Designing a nanobody against an SCP2 domain-containing protein

The target is an SCP2 domain-containing protein from Cytobacillus: MVSIEELIYHFNQSLRVNDHILMMLKEPIRIRVELEQNLMYLTLDRKRLLIKHTRPLKNYHINIQTTADHFHSLLQGRTSLKKQVDEKHIILKSTFRQLLKLDAIFVLNQK

The starting nanobody, numbered sequentially along its chain, is: DVQLVESGGGLVQPGGSLRLSCAASESTIKGSYIAWYRQGPGEQRELVAVIVLYNYTAYADSVKGRFTISRDNAKNMVYLLMSNLRPEDTAVYYCNRVNGTPWGQGTQVTVSS

Co-folded model of the target and the binder:
């Protein structure tokens, strides 16, 4: 099975060459992801792309609560964030503008 | 399958304004990601601005604060309002769906005193 580290690697390879996405990543985005019983601490920015951290960050712009399957599908570009939030498969705490920005990034980064 | 046509270019003095238009002829632009690009003499085409779902927008650093991309779904149009124009903004401007083909002919913008 594909690990989260492998999914992040492929996500970054695609993201690195997408000028439309890079133009939207002027400021770092700090993301906390709760996958059932596991927590992940991520940053997404123009220089380092998507990075998984081993320790919690000071604060977060976006908090995501979902399952591993839904999150993996999102990273693989098989679904949209906005749709998953609307259908309550993903619980998201963020501003509406951050939701729209992140949704566009996931959609544009495929496949 | 979306055919996009640029218009609204012209000659303008530094500090002036222009509004470029991007028209779709057959398919709705609602739900599409649309971008404006420009190509100066001897240069590669560069991304200027993008508009995605629910009118979220982003801009190249060189035009941020001066250019505004917008969408009018009722008219099936995307616009680029260019303000405080500078000579370095001189280029052929193109609009397209992100990753879209084919490219239009573009519209020439010339900023000269």
């Amino acid at each position: 099975m594909v690990s989260i580290e492998e999914l992040i690697y492929h996500f970054n390879q695609s993201l690195r060459v997408n000028d439309h996405i890079l133009m939207m990543l002027k400021e770092p985005i700090r993301i906390r992801v709760e996958l059932e019983q596991n927590l992940m601490y991520l940053t997404l920015d123009r220089k380092r792309l998507l990075i998984k951290h081993t320790r919690p960050l000071k604060n977060y712009h976006i908090n995501i609560q979902t399952t591993a399957d839904h999150f993996h599908s999102l990273l693989q570009g098989r679904t949209s964030l906005k749709k998953q939030v609307d259908e309550k498969h993903i619980i998201l705490k963020s501003t509406f503008r951050q939701l729209l920005k992140l949704d566009a990034i996931f959609v544009l980064n495929q496949k | 399958d979306v055919q996009l046509v640029e218009s609204g270019g012209g000659l303008v003095q530094p500090g002036g304004s222009l509004r470029l238009s991007c028209a779709a002829s057959e398919s709705t632009i609602k739900g599409s990601y649309i971008a404006w690009y420009r190509q100066g003499p001897g240069e590669q085409r560069e991304l200027v601005a993008v508009i995605v779902l629910y009118n979220y927008t982003a801009y190249a650093d060189s035009v941020k604060g001066r250019f505004t991309i917008s969408r009018d779904n009722a008219k099936n149009m995307v616009y680029l309002l260019m303000s405080n124009l500078r000579p370095e903004d001189t280029a052929v401007y193109y609009c397209n769906r992100v990753n879209g083909t084919p490219w239009g002919q573009g519209t020439q913008v010339t900023v000269s005193s």

All structures and outcomes here are computed predictions, not laboratory measurements.

1. Problem: Is Asn99→His in the binder tolerated without loss of affinity? Solution: No, predicted affinity falls. In CDR3, the binder's third variable loop, Asn99 has no steady contact with the target, and His99 only grazes target Asn18 and Leu108. These faint contacts do not explain the loss. The starting design remains the parent sequence, the one on which further substitutions are made.

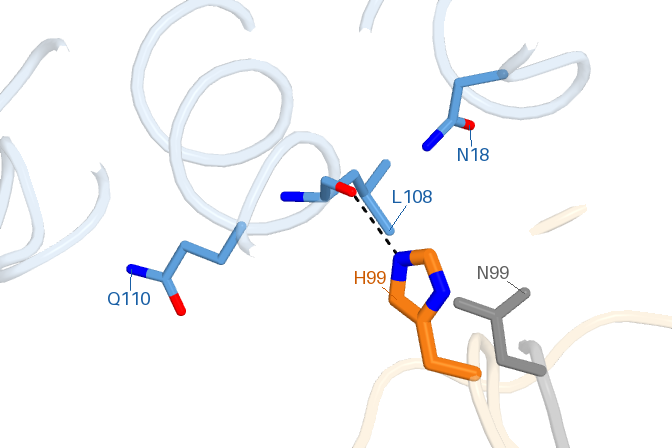
Asn99→His beside target Asn18, Leu108 and Gln110, with the old side chain gray, the new one orange and target residues blue. Each close-up shows one of several predicted models, with close polar atoms joined by dashes; only those that persist from model to model count as bonds in the text.

2. Problem: What happens to binding with Tyr33→Phe? Solution: Predicted binding is roughly unchanged. Either ring at this CDR1 position rests against Ala104, Val107 and Leu108, a nonpolar patch on a target helix. Phenylalanine lacks only tyrosine's hydroxyl, so that group appears to add little here. The parent sequence keeps Tyr33.

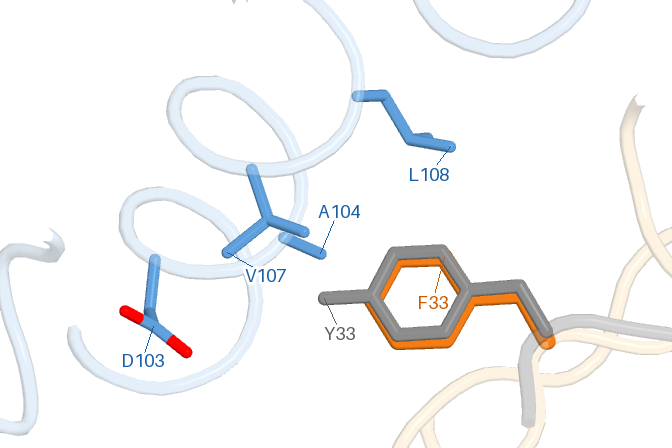
Tyr33→Phe with target Asp103, Ala104, Val107 and Leu108.

3. Problem: Is Leu53→Tyr + Tyr59→Trp likely to hurt the interaction? Solution: Yes, it is predicted to hurt it badly. In CDR2, Leu53 only brushes target Asp103, whereas Tyr53 lies against it and forms a hydrogen bond. Trp59 keeps the backbone hydrogen bond to target Lys26. Elsewhere, binder Asp61 gains a salt bridge with target Arg46, but binder Val50 and Tyr54 lose contact with target Met23 and Lys82, respectively. The larger side chains may shift the fit at a cost the new bonds cannot repay, though neither can be blamed alone. Neither is kept.

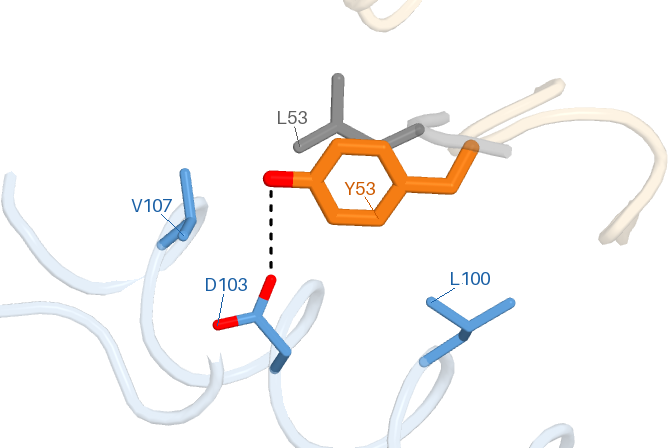
Leu53→Tyr with target Leu100, Asp103 and Val107.

4. Problem: How would you describe the impact of Val98→Glu on binding? Solution: It is predicted to be strongly negative. Val98 in CDR3 sits against target His20 and Leu108, bridging two helical stretches. With Glu98, the binder cannot be placed reliably on the target, so its new contacts are unknown. A plausible inference is that this site favors valine's compact, nonpolar shape over a longer, charged side chain. Val98 stays.

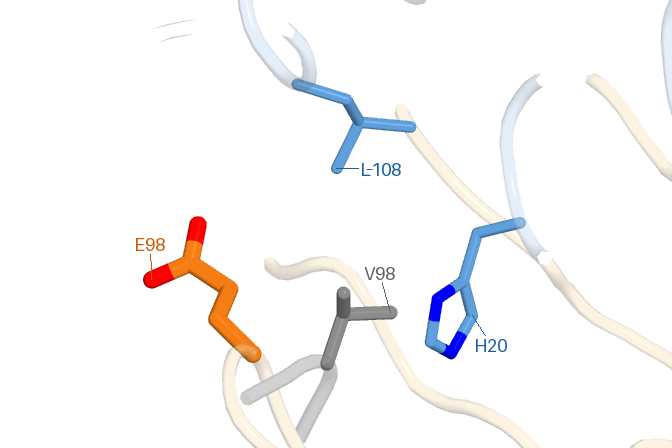
Val98→Glu, laid onto the earlier design's pose, with target His20 and Leu108.

5. Problem: Does Ala58→Met + Val98→Thr hurt binding? Solution: Yes, predicted binding is far weaker. In the parent sequence, Ala58 of CDR2 contacts target Met23 and Met24, while Val98 contacts target His20 and Leu108. The new design has no dependable binding arrangement. Methionine may crowd the first site, and threonine puts a polar hydroxyl in place of a methyl group at the second, but their effects cannot be separated. Both are dropped.

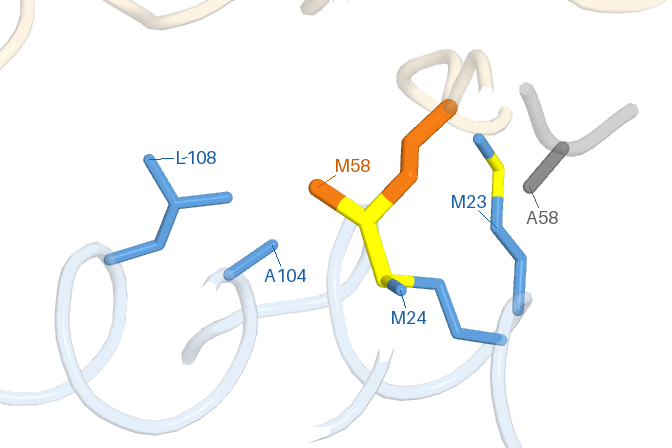
Ala58→Met with target Met23, Met24, Ala104 and Leu108.

6. Problem: What does Val52→Phe + Ala58→Val do to the interaction? Solution: It loosens the modelled interaction. In CDR2, Val52 touches target Ala104, and Phe52 reaches target Met24 and Leu108 as well. Val58 retains alanine's contacts with target Met23 and Met24. However, binder Val50 leaves target Met23, and binder Tyr59 loses its backbone hydrogen bond to target Lys26. Extra bulk at either position may push neighboring residues away. The parent sequence is unchanged.

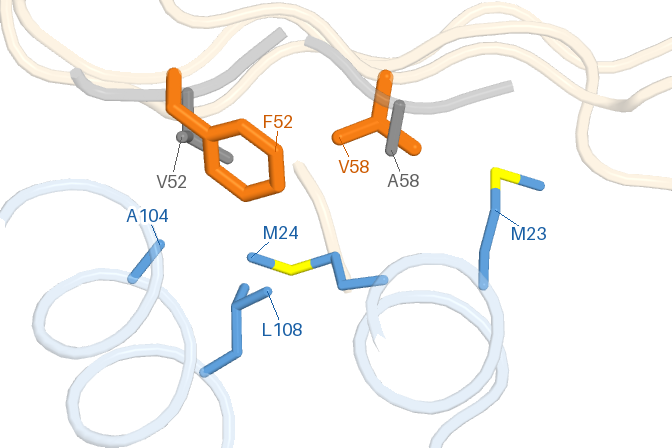
Val52→Phe + Ala58→Val with target Met23, Met24, Ala104 and Leu108.

7. Problem: Is Tyr54→Trp + Val98→Glu tolerated without loss of affinity? Solution: No, a large loss is predicted. Tyr54 in CDR2 originally lies against target Lys82 and Leu100, and Val98 against target His20 and Leu108. The new complex is too uncertain to reveal contacts. Val98→Glu gives a similar result alone in design 4, so it could account for this one, leaving the effect of Trp54 unknown. Neither is carried forward.

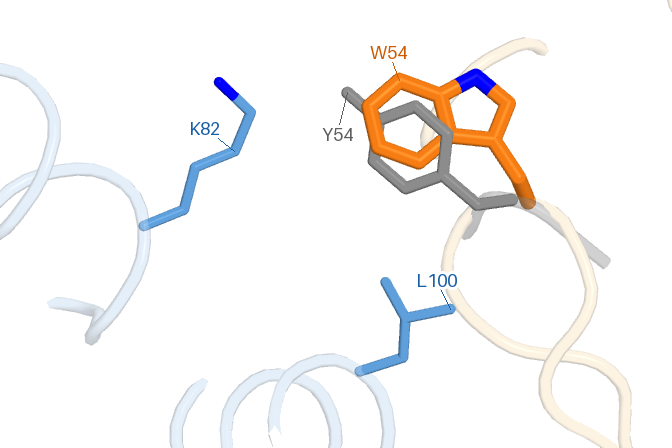
Tyr54→Trp with target Lys82 and Leu100.

8. Problem: What happens to binding with Tyr54→Phe + Tyr59→Pro? Solution: Binding is expected to weaken. Phe54 keeps the contact with target Leu100 but loses the one with target Lys82, while Pro59 preserves the backbone hydrogen bond to target Lys26. Binder Asp61 gains a salt bridge to target Arg46, and binder Val50 separates from target Met23. Proline's restricted backbone might disturb this end of CDR2, but the design does not isolate it. The parent sequence stands.

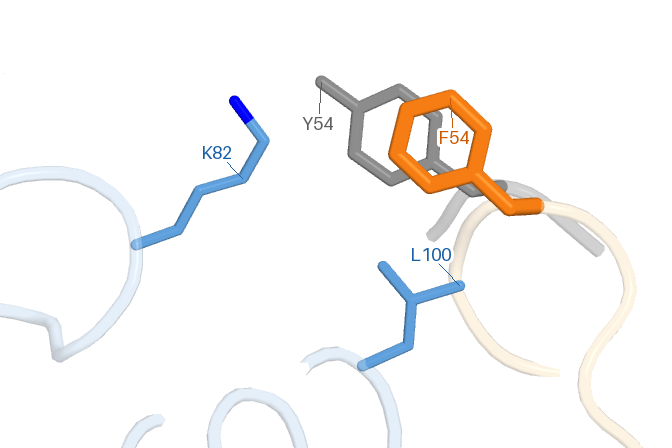
Tyr54→Phe with target Lys82 and Leu100.

9. Problem: Is Tyr54→Val + Tyr56→Arg likely to hurt the interaction? Solution: Yes, the predicted harm is severe. Of these CDR2 tyrosines, Tyr54 contacts target Lys82 and Leu100, and Tyr56 contacts target Met24 and Lys101. No trustworthy placement emerges once both are replaced. Arginine could bring its positive charge unfavorably close to target Lys101, although the smaller side chain at position 54 may also matter. Both are discarded.

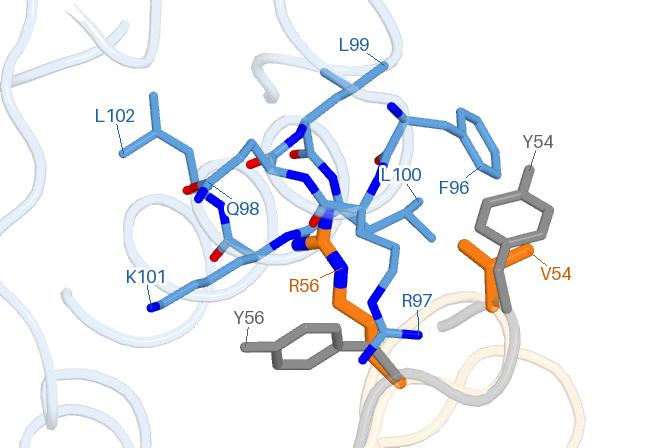
Tyr54→Val + Tyr56→Arg, laid onto the earlier design's pose, with target residues Phe96 through Leu102.

10. Problem: How would you describe the impact of Tyr33→Pro on binding? Solution: The predicted impact is positive. Tyr33 covers target Ala104, Val107 and Leu108, whereas Pro33 touches only Leu108. In exchange, binder Val52 gains contact with target Leu108, and binder Tyr56 with target Ala104. Replacing the large aromatic ring with a compact, rigid residue may let CDR2 settle more closely against this helix. This design becomes the parent sequence.

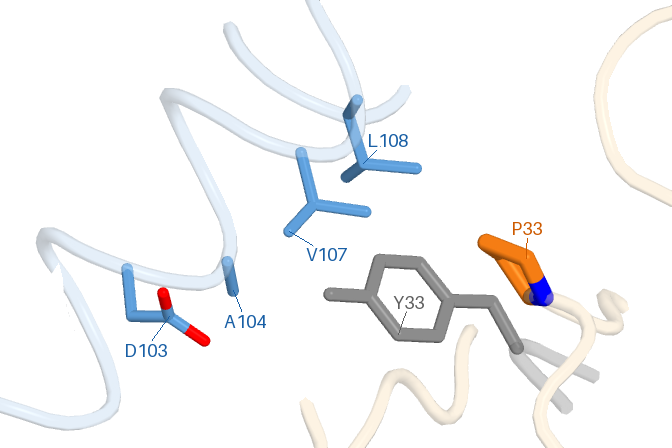
Tyr33→Pro with target Asp103, Ala104, Val107 and Leu108.

11. Problem: Does Tyr59→Phe hurt binding? Solution: No, computed binding is essentially unchanged. Both residues form a hydrogen bond to target Lys26 through the backbone, which probably explains why removing the side chain's hydroxyl matters so little. The parent sequence retains Tyr59.

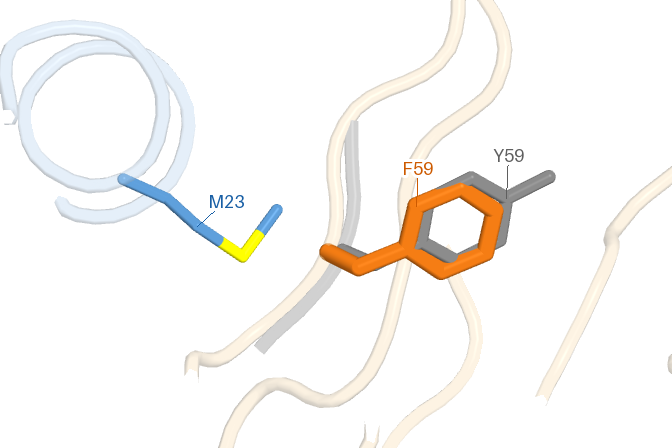
Tyr59→Phe with target Met23.

12. Problem: What does Tyr56→Thr do to the interaction? Solution: It tightens the predicted interaction. In the current parent sequence, Tyr56 spreads across target Met24, Arg97, Leu100, Lys101 and Ala104. Thr56 touches only Met24 and Ala104. A short side chain may suit these nonpolar residues without having to fit beside the target's long, charged ones, though the contacts alone do not establish why it helps. Thr56 joins Pro33 in the parent sequence.

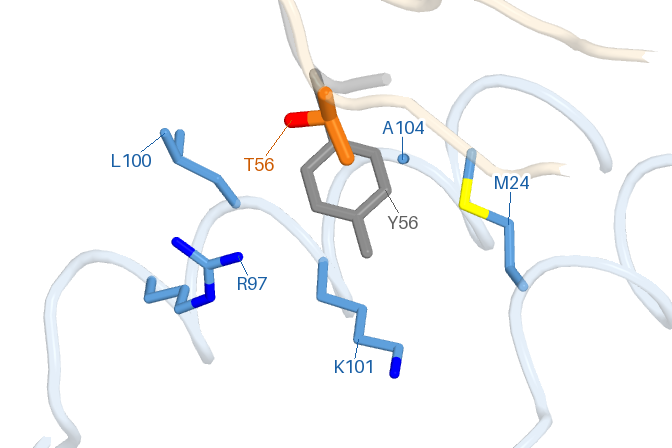
Tyr56→Thr with target Met24, Arg97, Leu100, Lys101 and Ala104.

13. Problem: Is Leu53→Gly + Tyr59→His tolerated without loss of affinity? Solution: Yes, and predicted affinity even improves. Leu53 rests on target Val107 in the parent sequence, whereas Gly53 has no steady contact. His59 gives up the backbone hydrogen bond to target Lys26 and only skims that residue and target Met23. Binder Tyr54 also loses target Lys82 and Leu100, and binder Thr56 loses target Ala104. These losses do not explain the gain. Glycine might allow CDR2 to relax, but neither substitution earns the credit alone. Both enter the parent sequence.

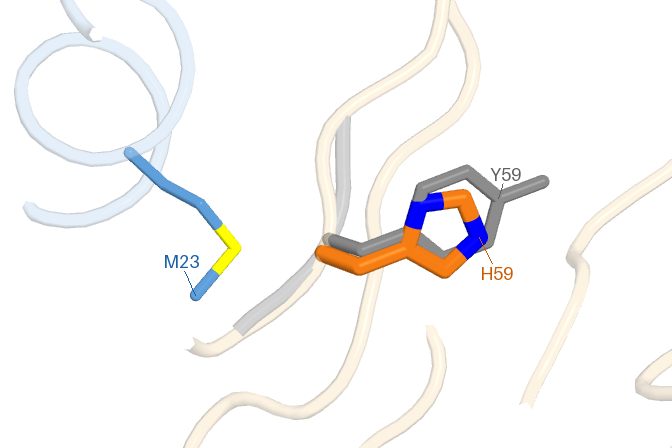
Tyr59→His with target Met23.

14. Problem: What happens to binding with Ala58→Arg + Val98→Gln? Solution: Predicted binding gets much weaker. Ala58 sits against target Met23 and Met24, and Val98 against target His20 and Leu108, but their replacements leave the binder without a reliable position. Long, charged or polar side chains probably fit these largely nonpolar sites poorly, though the share of each is unknown. Neither is retained.

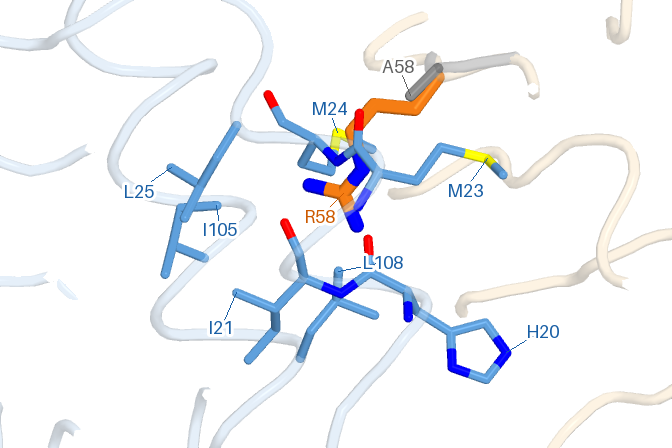
Ala58→Arg, laid onto the earlier design's pose, with target residues including His20, Met23, Met24 and Leu108.

15. Problem: Is Pro33→Leu + Val98→Ala likely to hurt the interaction? Solution: Yes, it is expected to hurt it greatly. Pro33 and Val98 both touch target Leu108, and Val98 also meets target His20. The altered binder's placement is too doubtful to assign contacts. Leucine may restore unwanted bulk at position 33, alanine may leave a gap at position 98, or both may contribute. The parent sequence stays as it is.

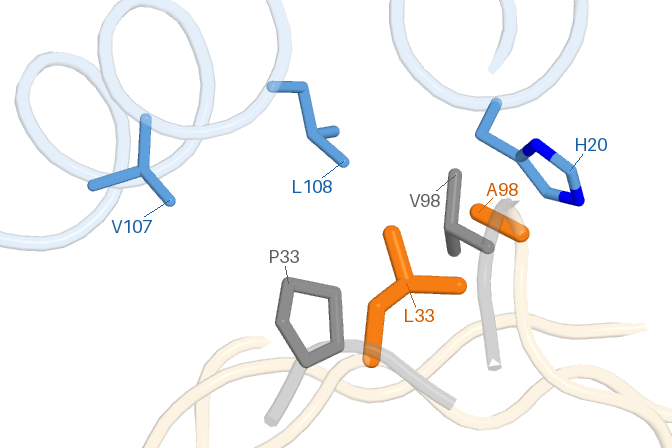
Pro33→Leu + Val98→Ala with target His20, Val107 and Leu108.

16. Problem: How would you describe the impact of Val52→Tyr on binding? Solution: The prediction is strongly negative. Val52 now nestles among target Met24, Ala104, Val107 and Leu108. Tyr52 keeps Ala104 and Val107 and adds a hydrogen bond to target Asp103, but loses Met24 and Leu108. Binder Thr56 also leaves target Met24, while binder Asp61 gains a salt bridge with target Arg46. The ring appears too large for this hydrophobic site, which is consistent with the result for Phe52 in design 6. Val52 stays.

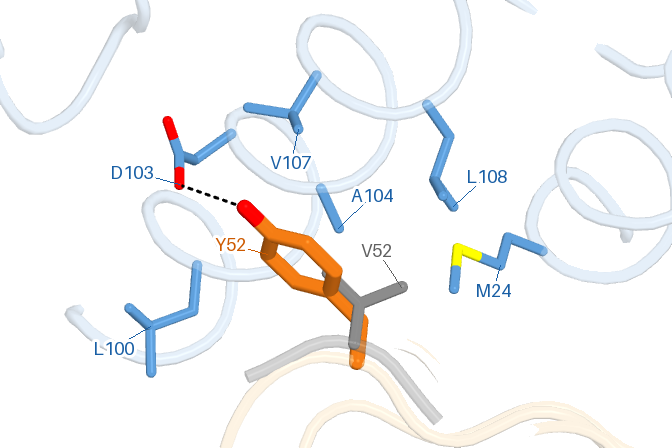
Val52→Tyr with target Met24, Leu100, Asp103, Ala104, Val107 and Leu108.

The best design overall is design 13, which carries Tyr33→Pro + Leu53→Gly + Tyr56→Thr + Tyr59→His. It is predicted to bind far better than the starting nanobody, and its interface is modelled with confidence.

Its sequence is: DVQLVESGGGLVQPGGSLRLSCAASESTIKGSPIAWYRQGPGEQRELVAVIVGYNTTAHADSVKGRFTISRDNAKNMVYLLMSNLRPEDTAVYYCNRVNGTPWGQGTQVTVSS

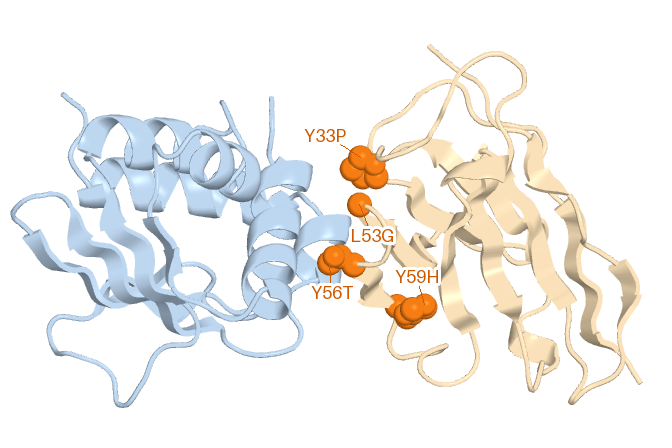
The whole final complex, with the target pale blue, the binder pale orange and the side chains that differ from the start as orange spheres.

Against this target, the predictions favor compact side chains on a mostly nonpolar helical surface formed by target His20, Met23, Met24, Ala104, Val107 and Leu108. Binder Val52 and Val98 bridge the two helical stretches, and binder Ala58 lies against the two methionines. In the binder's framework, Tyr37 forms a hydrogen bond to target His20, and Leu47 contacts target Asp19, His20 and Met23, although neither position is varied here. Proline at binder position 33 and threonine at 56 each improve on tyrosine, while Gly53 and His59 are supported only as a pair.

The predictions argue against aromatic rings at binder position 52 and against replacing Val98. Every design that changes Val98 fares far worse, although only glutamate is tried alone. Histidine at 99 is also disfavored, as are larger residues at 58, though these appear only alongside other substitutions. An added hydrogen bond to target Asp103 or salt bridge to target Arg46 occurs only in poorer designs, so the predictions favor preserving the close nonpolar fit over adding polar contacts around it.